# Side-chain replacements in a minibinder against a YdhG-like domain

One tyrosine in the binding site met both acidic and greasy side chains of the starting binder, a 72-residue helical miniprotein. It lay on a strand of the target, a YdhG-like domain-containing protein from Gammaproteobacteria. All structures and binding outcomes described here came from computation, not experiment.

Target sequence: MVQLKTQENDASVLEFLNTVANKTRQKDSLVVTELMAKASLERAKMWGGSIIGFGKHHYKYADGRDANICKIGFSPRANSLVFYLGNFEHRQALLNRLGKHRVSGSNGVGCLYINKLDDIDLPVLEEIFNNAFHHSKH

Starting binder: MKIEFELEEEVQDIIFYLRIQRVQGGGKMKELLSEIISIIEKFNPEKDEEILKIIEDNSDPEEILKELKKLQ

Here is the predicted structure of the unmutated complex.
Amino acid sequence: MVQLKTQENDASVLEFLNTVANKTRQKDSLVVTELMAKASLERAKMWGGSIIGFGKHHYKYADGRDANICKIGFSPRANSLVFYLGNFEHRQALLNRLGKHRVSGSNGVGCLYINKLDDIDLPVLEEIFNNAFHHSKH
Amino acid sequence: MKIEFELEEEVQDIIFYLRIQRVQGGGKMKELLSEIISIIEKFNPEKDEEILKIIEDNSDPEEILKELKKLQ
């Protein structure tokens, strides 16, 4: 294995957030943590060194090893907040209403990037978190 | 234009996103995304820019897998 997979751990989310040097991003990350906790009814957990995740799915690798992944999460980065939401219902319509953002990949598939919460509509972001976590339209 | 550690972070972000998407999907999509993740995880970091271009240029997982296999 060339790289270790990012895994859930017991490091403190609040201690991690205190290390975020940009004060706006630190404050925005606390708001996102609260909104994701509200949407999920889960406690925030660290995943790897910099991802804050909510909920958990258990799965197996092809070689039989067990693993977990969070249902939704985010990471504060130097220039933005990165959101790991997978696919979710009404994705394009919600993103069209969200405000200033970027997505990786063509057609808006991939991670969602937001520079700061002042650039977006928080109620729309909260609806995005709800739709991503609950995965209700399969 | 991106420096190398930013490319590595972005590839890791995509892997984490795909791990979530894989669980959300089922059947053939799950298998397809599993193969994509496995291939990306095996690449040397010097391939990161090419990986990111493949992801950016293609939205269909089958096309992404096809392009990643060419890169191997």

That tyrosine, target Tyr84, touched Asp13, Phe16 and Ile20 on the binder's helix 1, which supplied most of the interface. Each mutant was built on the best design so far, initially the starting binder, and compared with it.

## The contact face of helix 1

R19L replaced a binder arginine that hydrogen-bonded to target Tyr59 and the backbone of Thr6 and Asn68, while resting against Ile69. The predicted effect was strongly negative, and the mutant was dropped. No reliable bound arrangement emerged, so the leucine's contacts could not be assessed. Its side chain has no hydrogen-bond donors, and probably could not replace arginine's links to the target backbone.

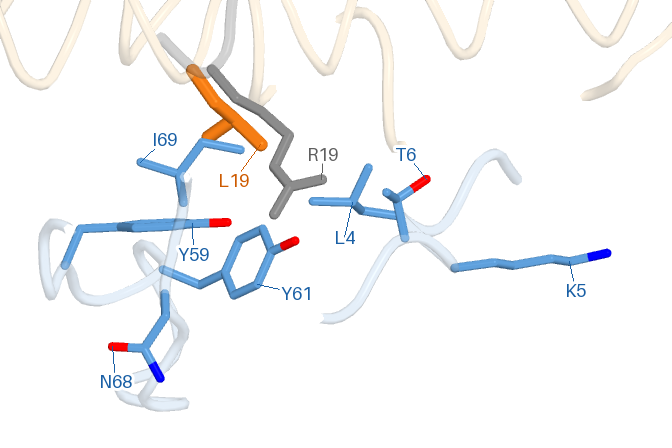
R19L near target Thr6, Tyr59, Asn68 and Ile69, with the old side chain gray, the new one orange and target residues blue. Throughout, dashed lines are the polar contacts of just the one model drawn; only those that persist from model to model count as bonds in the text.

F16Y and I55V were made together. Binder Phe16 sat in a largely hydrophobic pocket formed by target Thr6, Trp47, Ile51, Ile69, Cys70 and Tyr84, while Ile55 on helix 3 grazed target Gly105 and Ser106. The mutant underperformed in silico and was set aside. Val55 reached target Val109, but Tyr16 lost target Trp47, and binder Arg19 lost its bonds to the target backbone. A hydroxyl may have suited the pocket poorly, although neither replacement was tested alone.

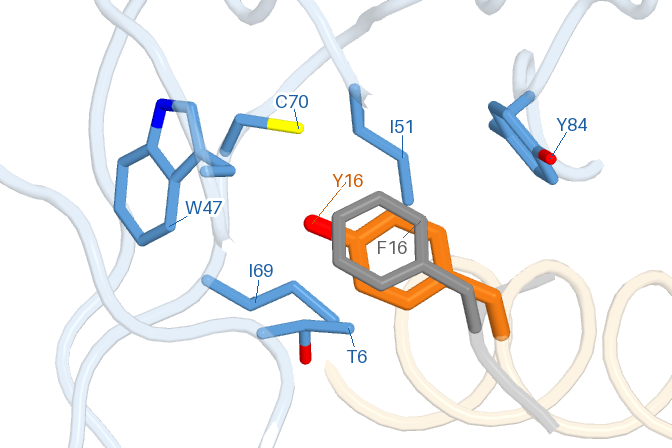
F16Y among target Thr6, Trp47, Ile51, Ile69, Cys70 and Tyr84.

Binder Gln24 lay against target Gly86 and hydrogen-bonded to the backbone of Leu85 and Asn87. With Q24K, the binder was predicted to bind more tightly, and this became the best design so far. Lys24 bonded to the backbone of target Leu85 and Ala132, while binder Tyr17 and Gln21 gained bonds to the backbone of target Gly108 and Asn87, respectively. A long side chain ending in a positive charge plausibly suited the backbone carbonyls here.

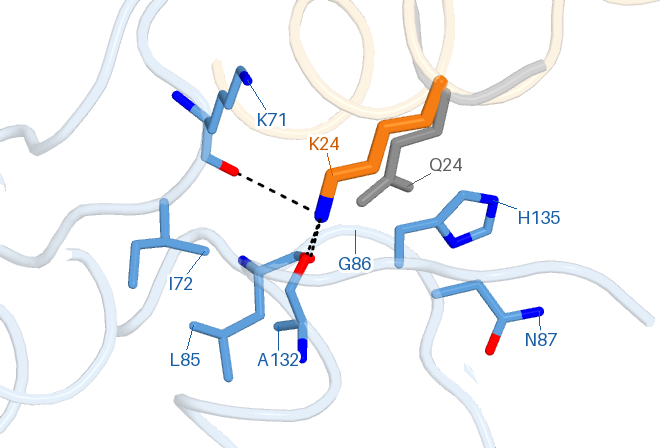
Q24K beside target Leu85, Gly86, Asn87 and Ala132.

V23A shortened a binder valine touching target His57 and Ile69, and the accompanying E56Q neutralized a helix 3 glutamate that now only brushed target Gly105 and Ser106. The pair outperformed the best design so far in silico, and both were carried forward. Ala23 retained only His57, and the backbone of Gln56 bonded to target Ser106. Binder Gln21 and Lys24 also reached target Lys137 and Ser136, respectively. The helix may have settled differently, but the gain could not be assigned to either replacement.

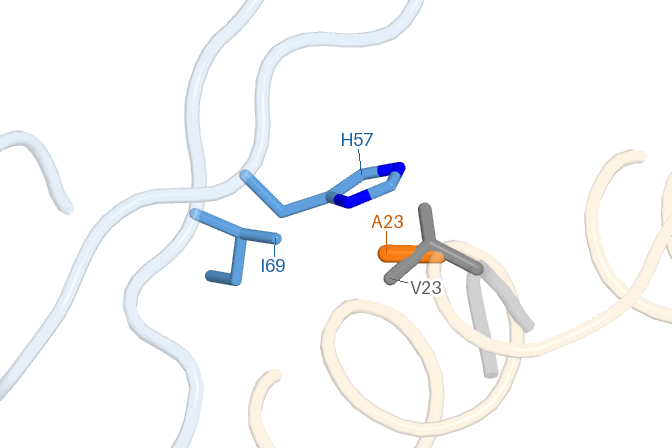
V23A next to target His57 and Ile69.

Q21N was combined with K30D. Binder Gln21 hydrogen-bonded to the backbone of target Asn87 and Lys137, and Lys30 on helix 2 made only glancing contact with target Lys60. This mutant was predicted to bind much more weakly and was discarded. Asn21 kept the Asn87 bond and touched target Gly86 but lost Lys137, while Asp30 had no lasting partner. These modest changes did not explain so large a decline, and the shorter amide could not be separated from the charge reversal.

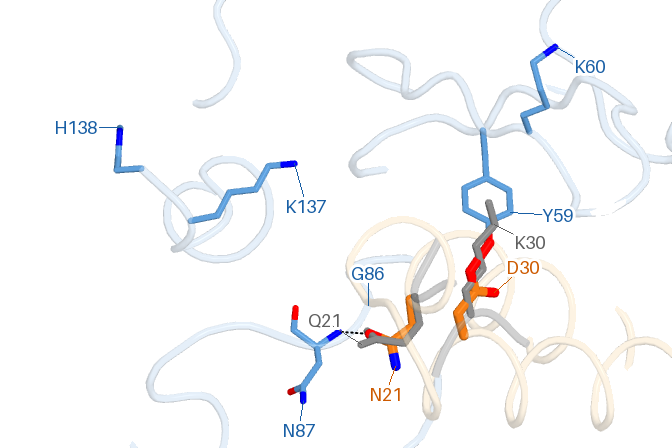
Q21N and K30D with target Tyr59, Lys60, Gly86, Asn87 and Lys137.

## The glycine-rich loop and the rim

Y17F removed the hydroxyl from a binder tyrosine lying against target Gly86 and the loop residues Val109, Gly110 and Cys111. The predicted effect was neutral, so the tyrosine stayed. Phe17 kept these contacts except Cys111, suggesting that the hydroxyl had contributed little.

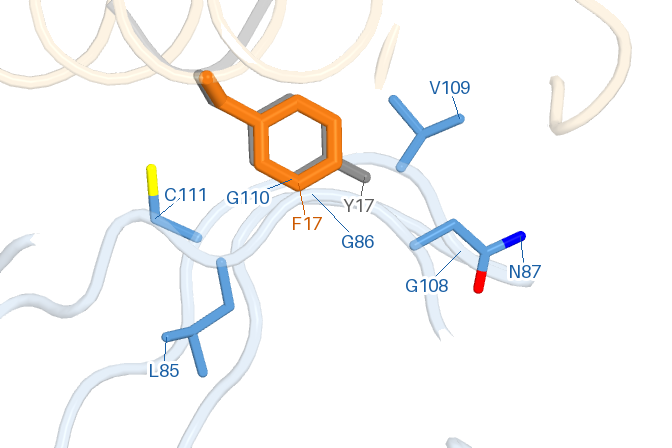
Y17F against target Gly86, Val109, Gly110 and Cys111.

M29S changed a helix 2 methionine with no persistent target contact. The mutant performed about as well in silico as the best design so far and was not kept. Serine found no partner either, as expected for a position outside the interface.

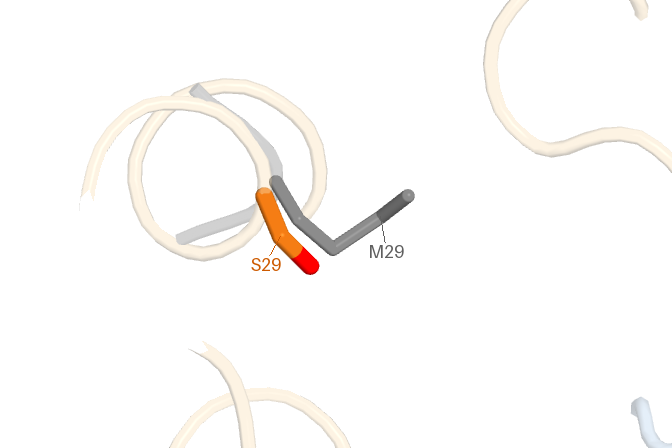
M29S, with no target residue near enough to be drawn.

Binder Arg22 rested against the ring of target Tyr59 before the replacement R22N. The mutant was predicted to bind more weakly, and arginine was retained. Asn22 made no stable contact. It was probably too short to reach the ring, and it lacked the positive charge that lets arginine interact well with aromatic groups.

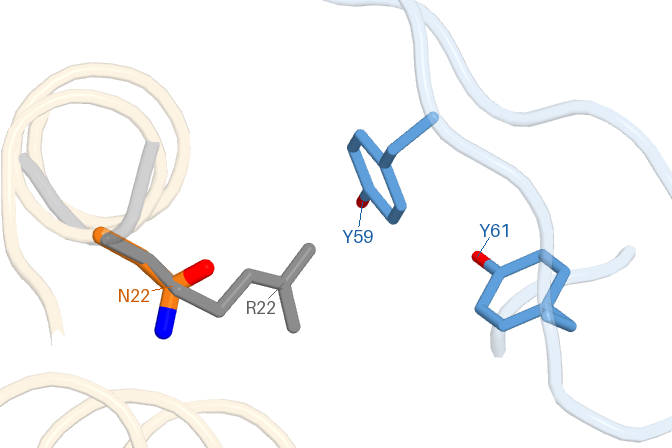
R22N near target Tyr59 and Tyr61.

Q21E put an acid in place of the binder glutamine bonded to the backbone of target Asn87 and Lys137. Predicted binding was essentially unchanged, and the replacement was not adopted. Glu21 lay against target Gly86 and Asn87 and kept only the Asn87 bond, while binder Lys24 lost its bond to target Leu85. The Lys137 bond thus appeared dispensable, making its loss an unlikely sole cause of the Q21N/K30D result.

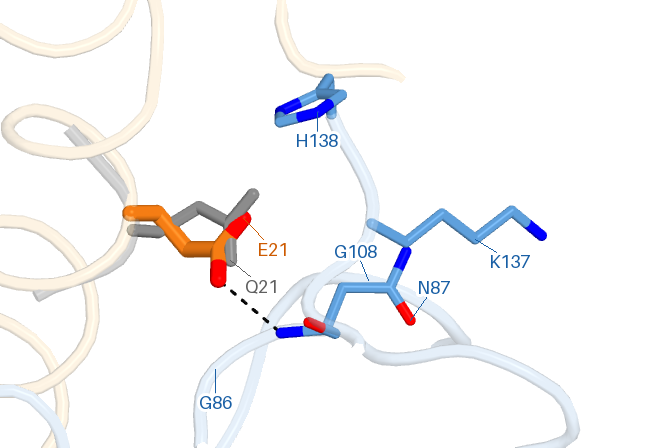
Q21E with target Gly86, Asn87 and Lys137.

Y17N exchanged the binder ring that covered target Gly86, Val109, Gly110 and Cys111 for a small amide. The predicted effect was positive, and the mutant became the best design so far. Asn17 hydrogen-bonded to the backbone of target Leu85, Gly86, Gly108, Val109 and Gly110 and still touched Cys111, while binder Leu18 gained contact with Val109. Glycines leave the main chain accessible. A compact amide, able both to donate and to accept hydrogen bonds, probably used that backbone better than either aromatic ring had.

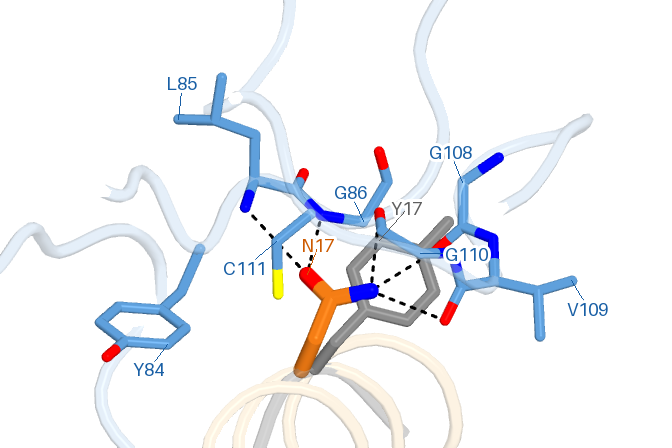
Y17N among target Leu85, Gly86, Gly108, Val109, Gly110 and Cys111.

## The polar patch and peripheral contacts

E10D shortened a binder glutamate that by now formed a salt bridge with target Arg102. The mutant underperformed by a wide margin in silico and was rejected. Asp10 held no lasting contact. Binder Glu8 picked up target Asn79 and Ser80, but binder Asp13, Gln21 and Lys24 lost bonds to target Tyr113, Lys137 and Asn87, respectively. Since the charge was unchanged, reach was the likely problem, and losing the bridge may have shifted the whole helix.

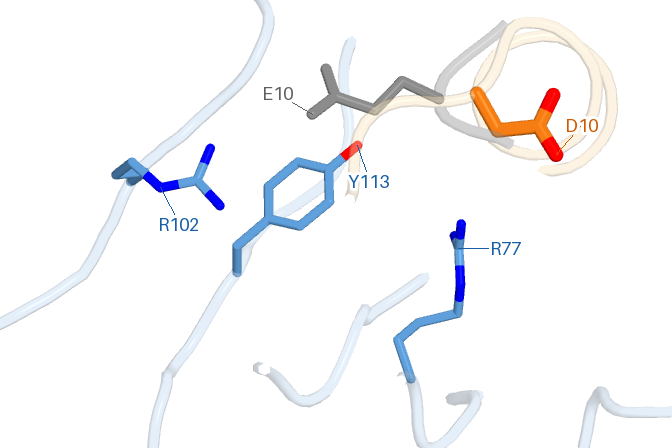
E10D near target Arg77, Arg102 and Tyr113.

A23V and Q56E together restored the starting residues where binder Ala23 touched target His57 and Gln56 touched target Ser104. The predicted effect was negligible, so Ala23 and Gln56 remained. Val23 added contacts with target Tyr59 and Ile69, Glu56 only skimmed target Ser104 and Gly105, and binder Lys2 came near the like-charged target Arg102. The earlier advantage of Ala23 with Gln56 was not evident once Asn17 was present, so it may have depended on context.

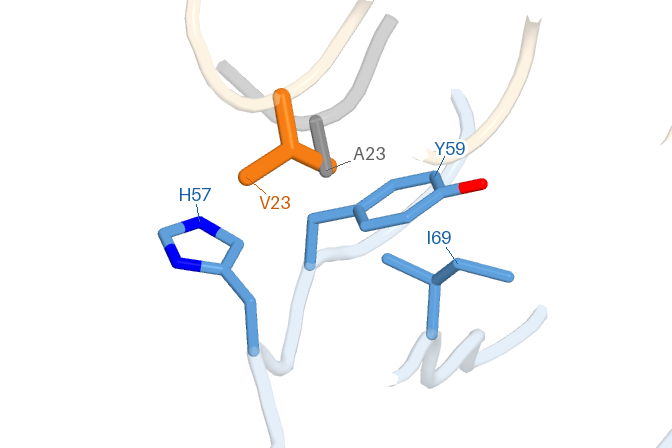
A23V beside target His57, Tyr59 and Ile69.

Binder Asp13 formed a salt bridge with target Arg77, hydrogen-bonded to Tyr84 and Tyr113, and lay against Val82. Its replacement, D13L, had a strongly negative predicted effect and was not retained. Leu13 still touched Arg77, Val82 and Tyr84 but made no polar bonds, and binder Gln21 lost its bonds to target Asn87 and Lys137. Leucine probably covered the arginine and the tyrosine hydroxyls without offering them a partner.

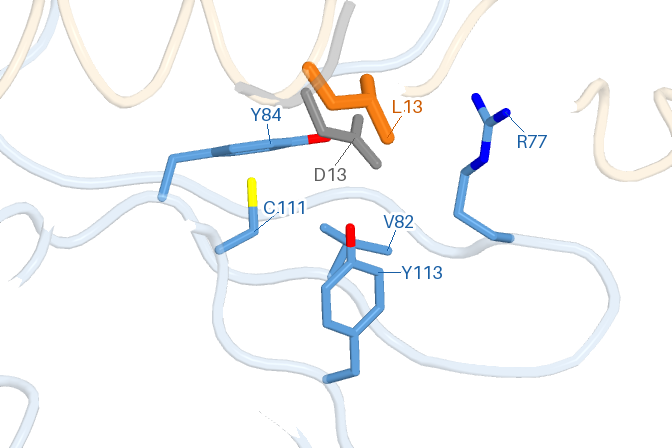
D13L among target Arg77, Val82, Tyr84 and Tyr113.

Q56L placed a hydrophobic residue where binder Gln56 met target Ser104. The mutant was predicted to bind about as tightly as the best design so far, which stood. Leu56 made the same contact, and binder Lys2 again approached target Arg102. This peripheral position seemed to have little preference for a particular side chain.

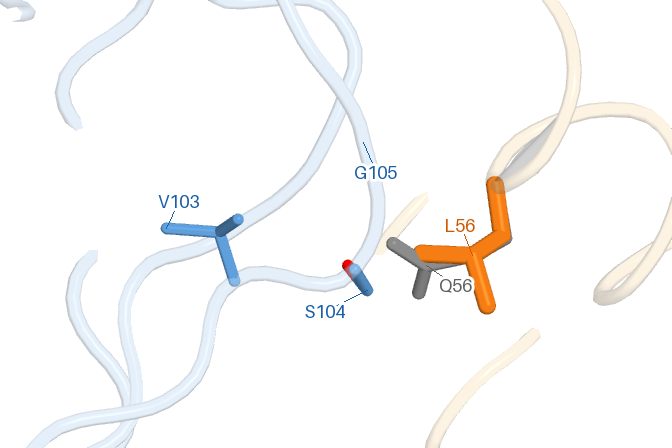
Q56L alongside target Val103, Ser104 and Gly105.

## The core of the interface and its flanks

N17R introduced a long, charged side chain where binder Asn17 bonded to the backbone of target Leu85, Gly86 and Gly108 through Gly110. Binding was predicted to be far weaker, and asparagine was kept. Arg17 lay along the same loops but bonded only to Gly108 and Gly110, and binder Lys24 lost its bond to target Asn87. Size alone was an unlikely cause, since aromatic rings had been accommodated here. Confining a positive charge, with a side chain unable to accept hydrogen bonds, may have been more costly.

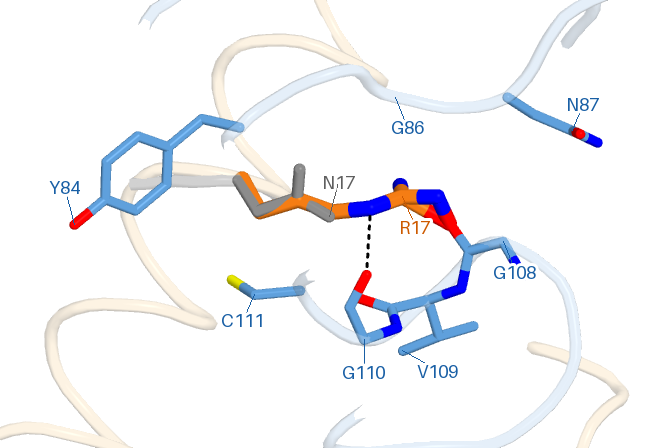
N17R against target Gly86, Gly108, Val109, Gly110 and Cys111.

D13N was paired with K30R. Binder Asp13 engaged target Arg77, Val82, Tyr84 and Tyr113, and Lys30 now rested on target Tyr59. The mutant matched the best design so far in silico, roughly speaking, and neither replacement was adopted. Asn13 exchanged the salt bridge for a hydrogen bond to Arg77 and kept both tyrosine bonds, while Arg30 hardly reached Tyr59. Set beside D13L, this suggested that hydrogen bonding mattered more than charge at position 13, although K30R could have masked a difference.

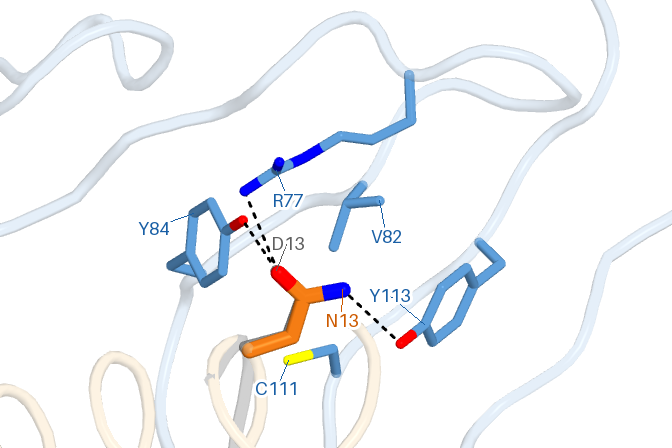
D13N with target Arg77, Val82, Tyr84 and Tyr113.

E6L altered a glutamate near the start of binder helix 1 that had no regular partner on the target. Predicted binding showed no appreciable change, and glutamate stayed. Leu6 also remained unengaged, so its hydrophobic surface presumably had nothing to cover.

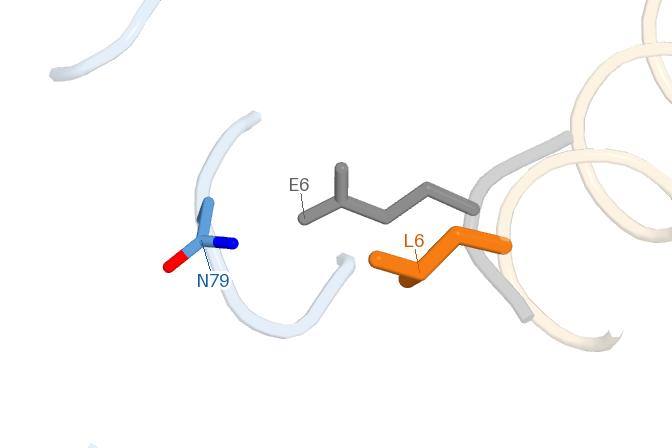
E6L in the vicinity of target Asn79.

F16W enlarged the binder ring in the pocket of target Thr6, Trp47, Ile51, Ile69, Cys70 and Tyr84. The predicted effect was negative, and phenylalanine was retained. Trp16 touched the same residues, but binder Arg19 lost its bond to target Thr6, and binder Gln21 and Lys24 lost target Lys137 and Ser136, respectively. The larger ring may have displaced the helix. The Tyr16 mutant had also disturbed Arg19, consistent with a pocket that had little spare room.

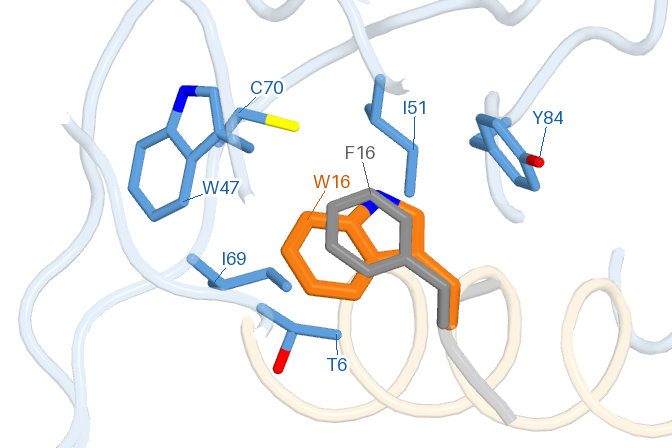
F16W within the pocket of target Thr6, Trp47, Ile51, Ile69, Cys70 and Tyr84.

Q21F substituted an aromatic ring for the binder amide bonded to the backbone of target Asn87 and Lys137. The mutant was predicted to bind neither more tightly nor more weakly to any clear degree, and was not taken forward. Phe21 spread over target Gly86, Asn87, Gly108, Val109 and His138, while binder Lys24 lost its bond to Asn87. The added packing may simply have offset the lost hydrogen bonds.

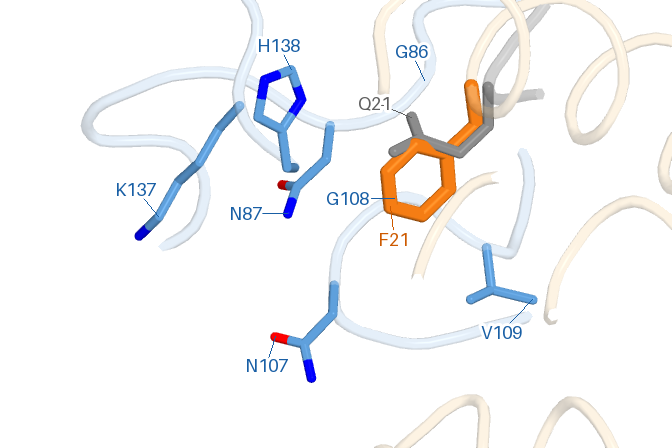
Q21F among target Gly86, Asn87, Gly108, Val109 and His138.

## The resulting design and the target's preferences

The best design overall carried Y17N, V23A, Q24K and E56Q. It was predicted to bind far more tightly than the starting binder, and its interface was modelled with confidence.

Final binder: MKIEFELEEEVQDIIFNLRIQRAKGGGKMKELLSEIISIIEKFNPEKDEEILKIIQDNSDPEEILKELKKLQ

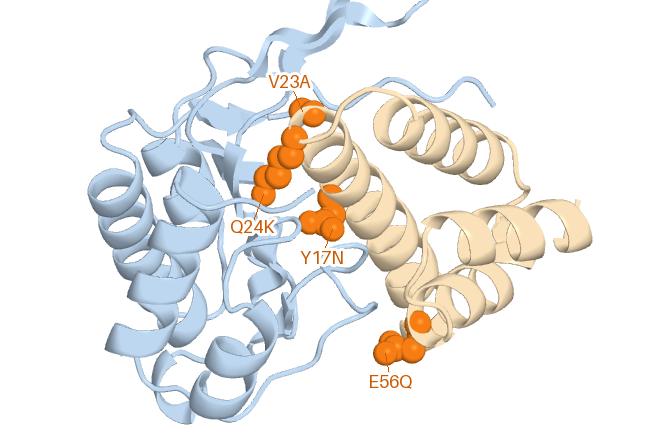
The final complex, with the target pale blue, the binder pale orange and the side chains that differ from the start as orange spheres.

The predictions favored a single main helix offering packing at its center and polar groups on either side. Binder Phe16 suited the pocket around target Trp47 and Tyr84, alongside the unvaried Ile20. Target backbone was best served by a compact asparagine at binder position 17, arginine at 19 and lysine at 24. The polar patch called for the reach of glutamate at 10, toward target Arg102, and a small hydrogen-bonding residue at 13, aspartate or probably asparagine. Arginine at 22 was preferred against target Tyr59.

Binder positions 6, 29 and 56 appeared permissive, as did 21 toward glutamate or phenylalanine, and 23 showed no consistent preference. The predictions argued against leucine at 13 or 19, arginine at 17, shorter side chains at 10 or 22, a larger ring at 16, and the combination of Asn21 with Asp30.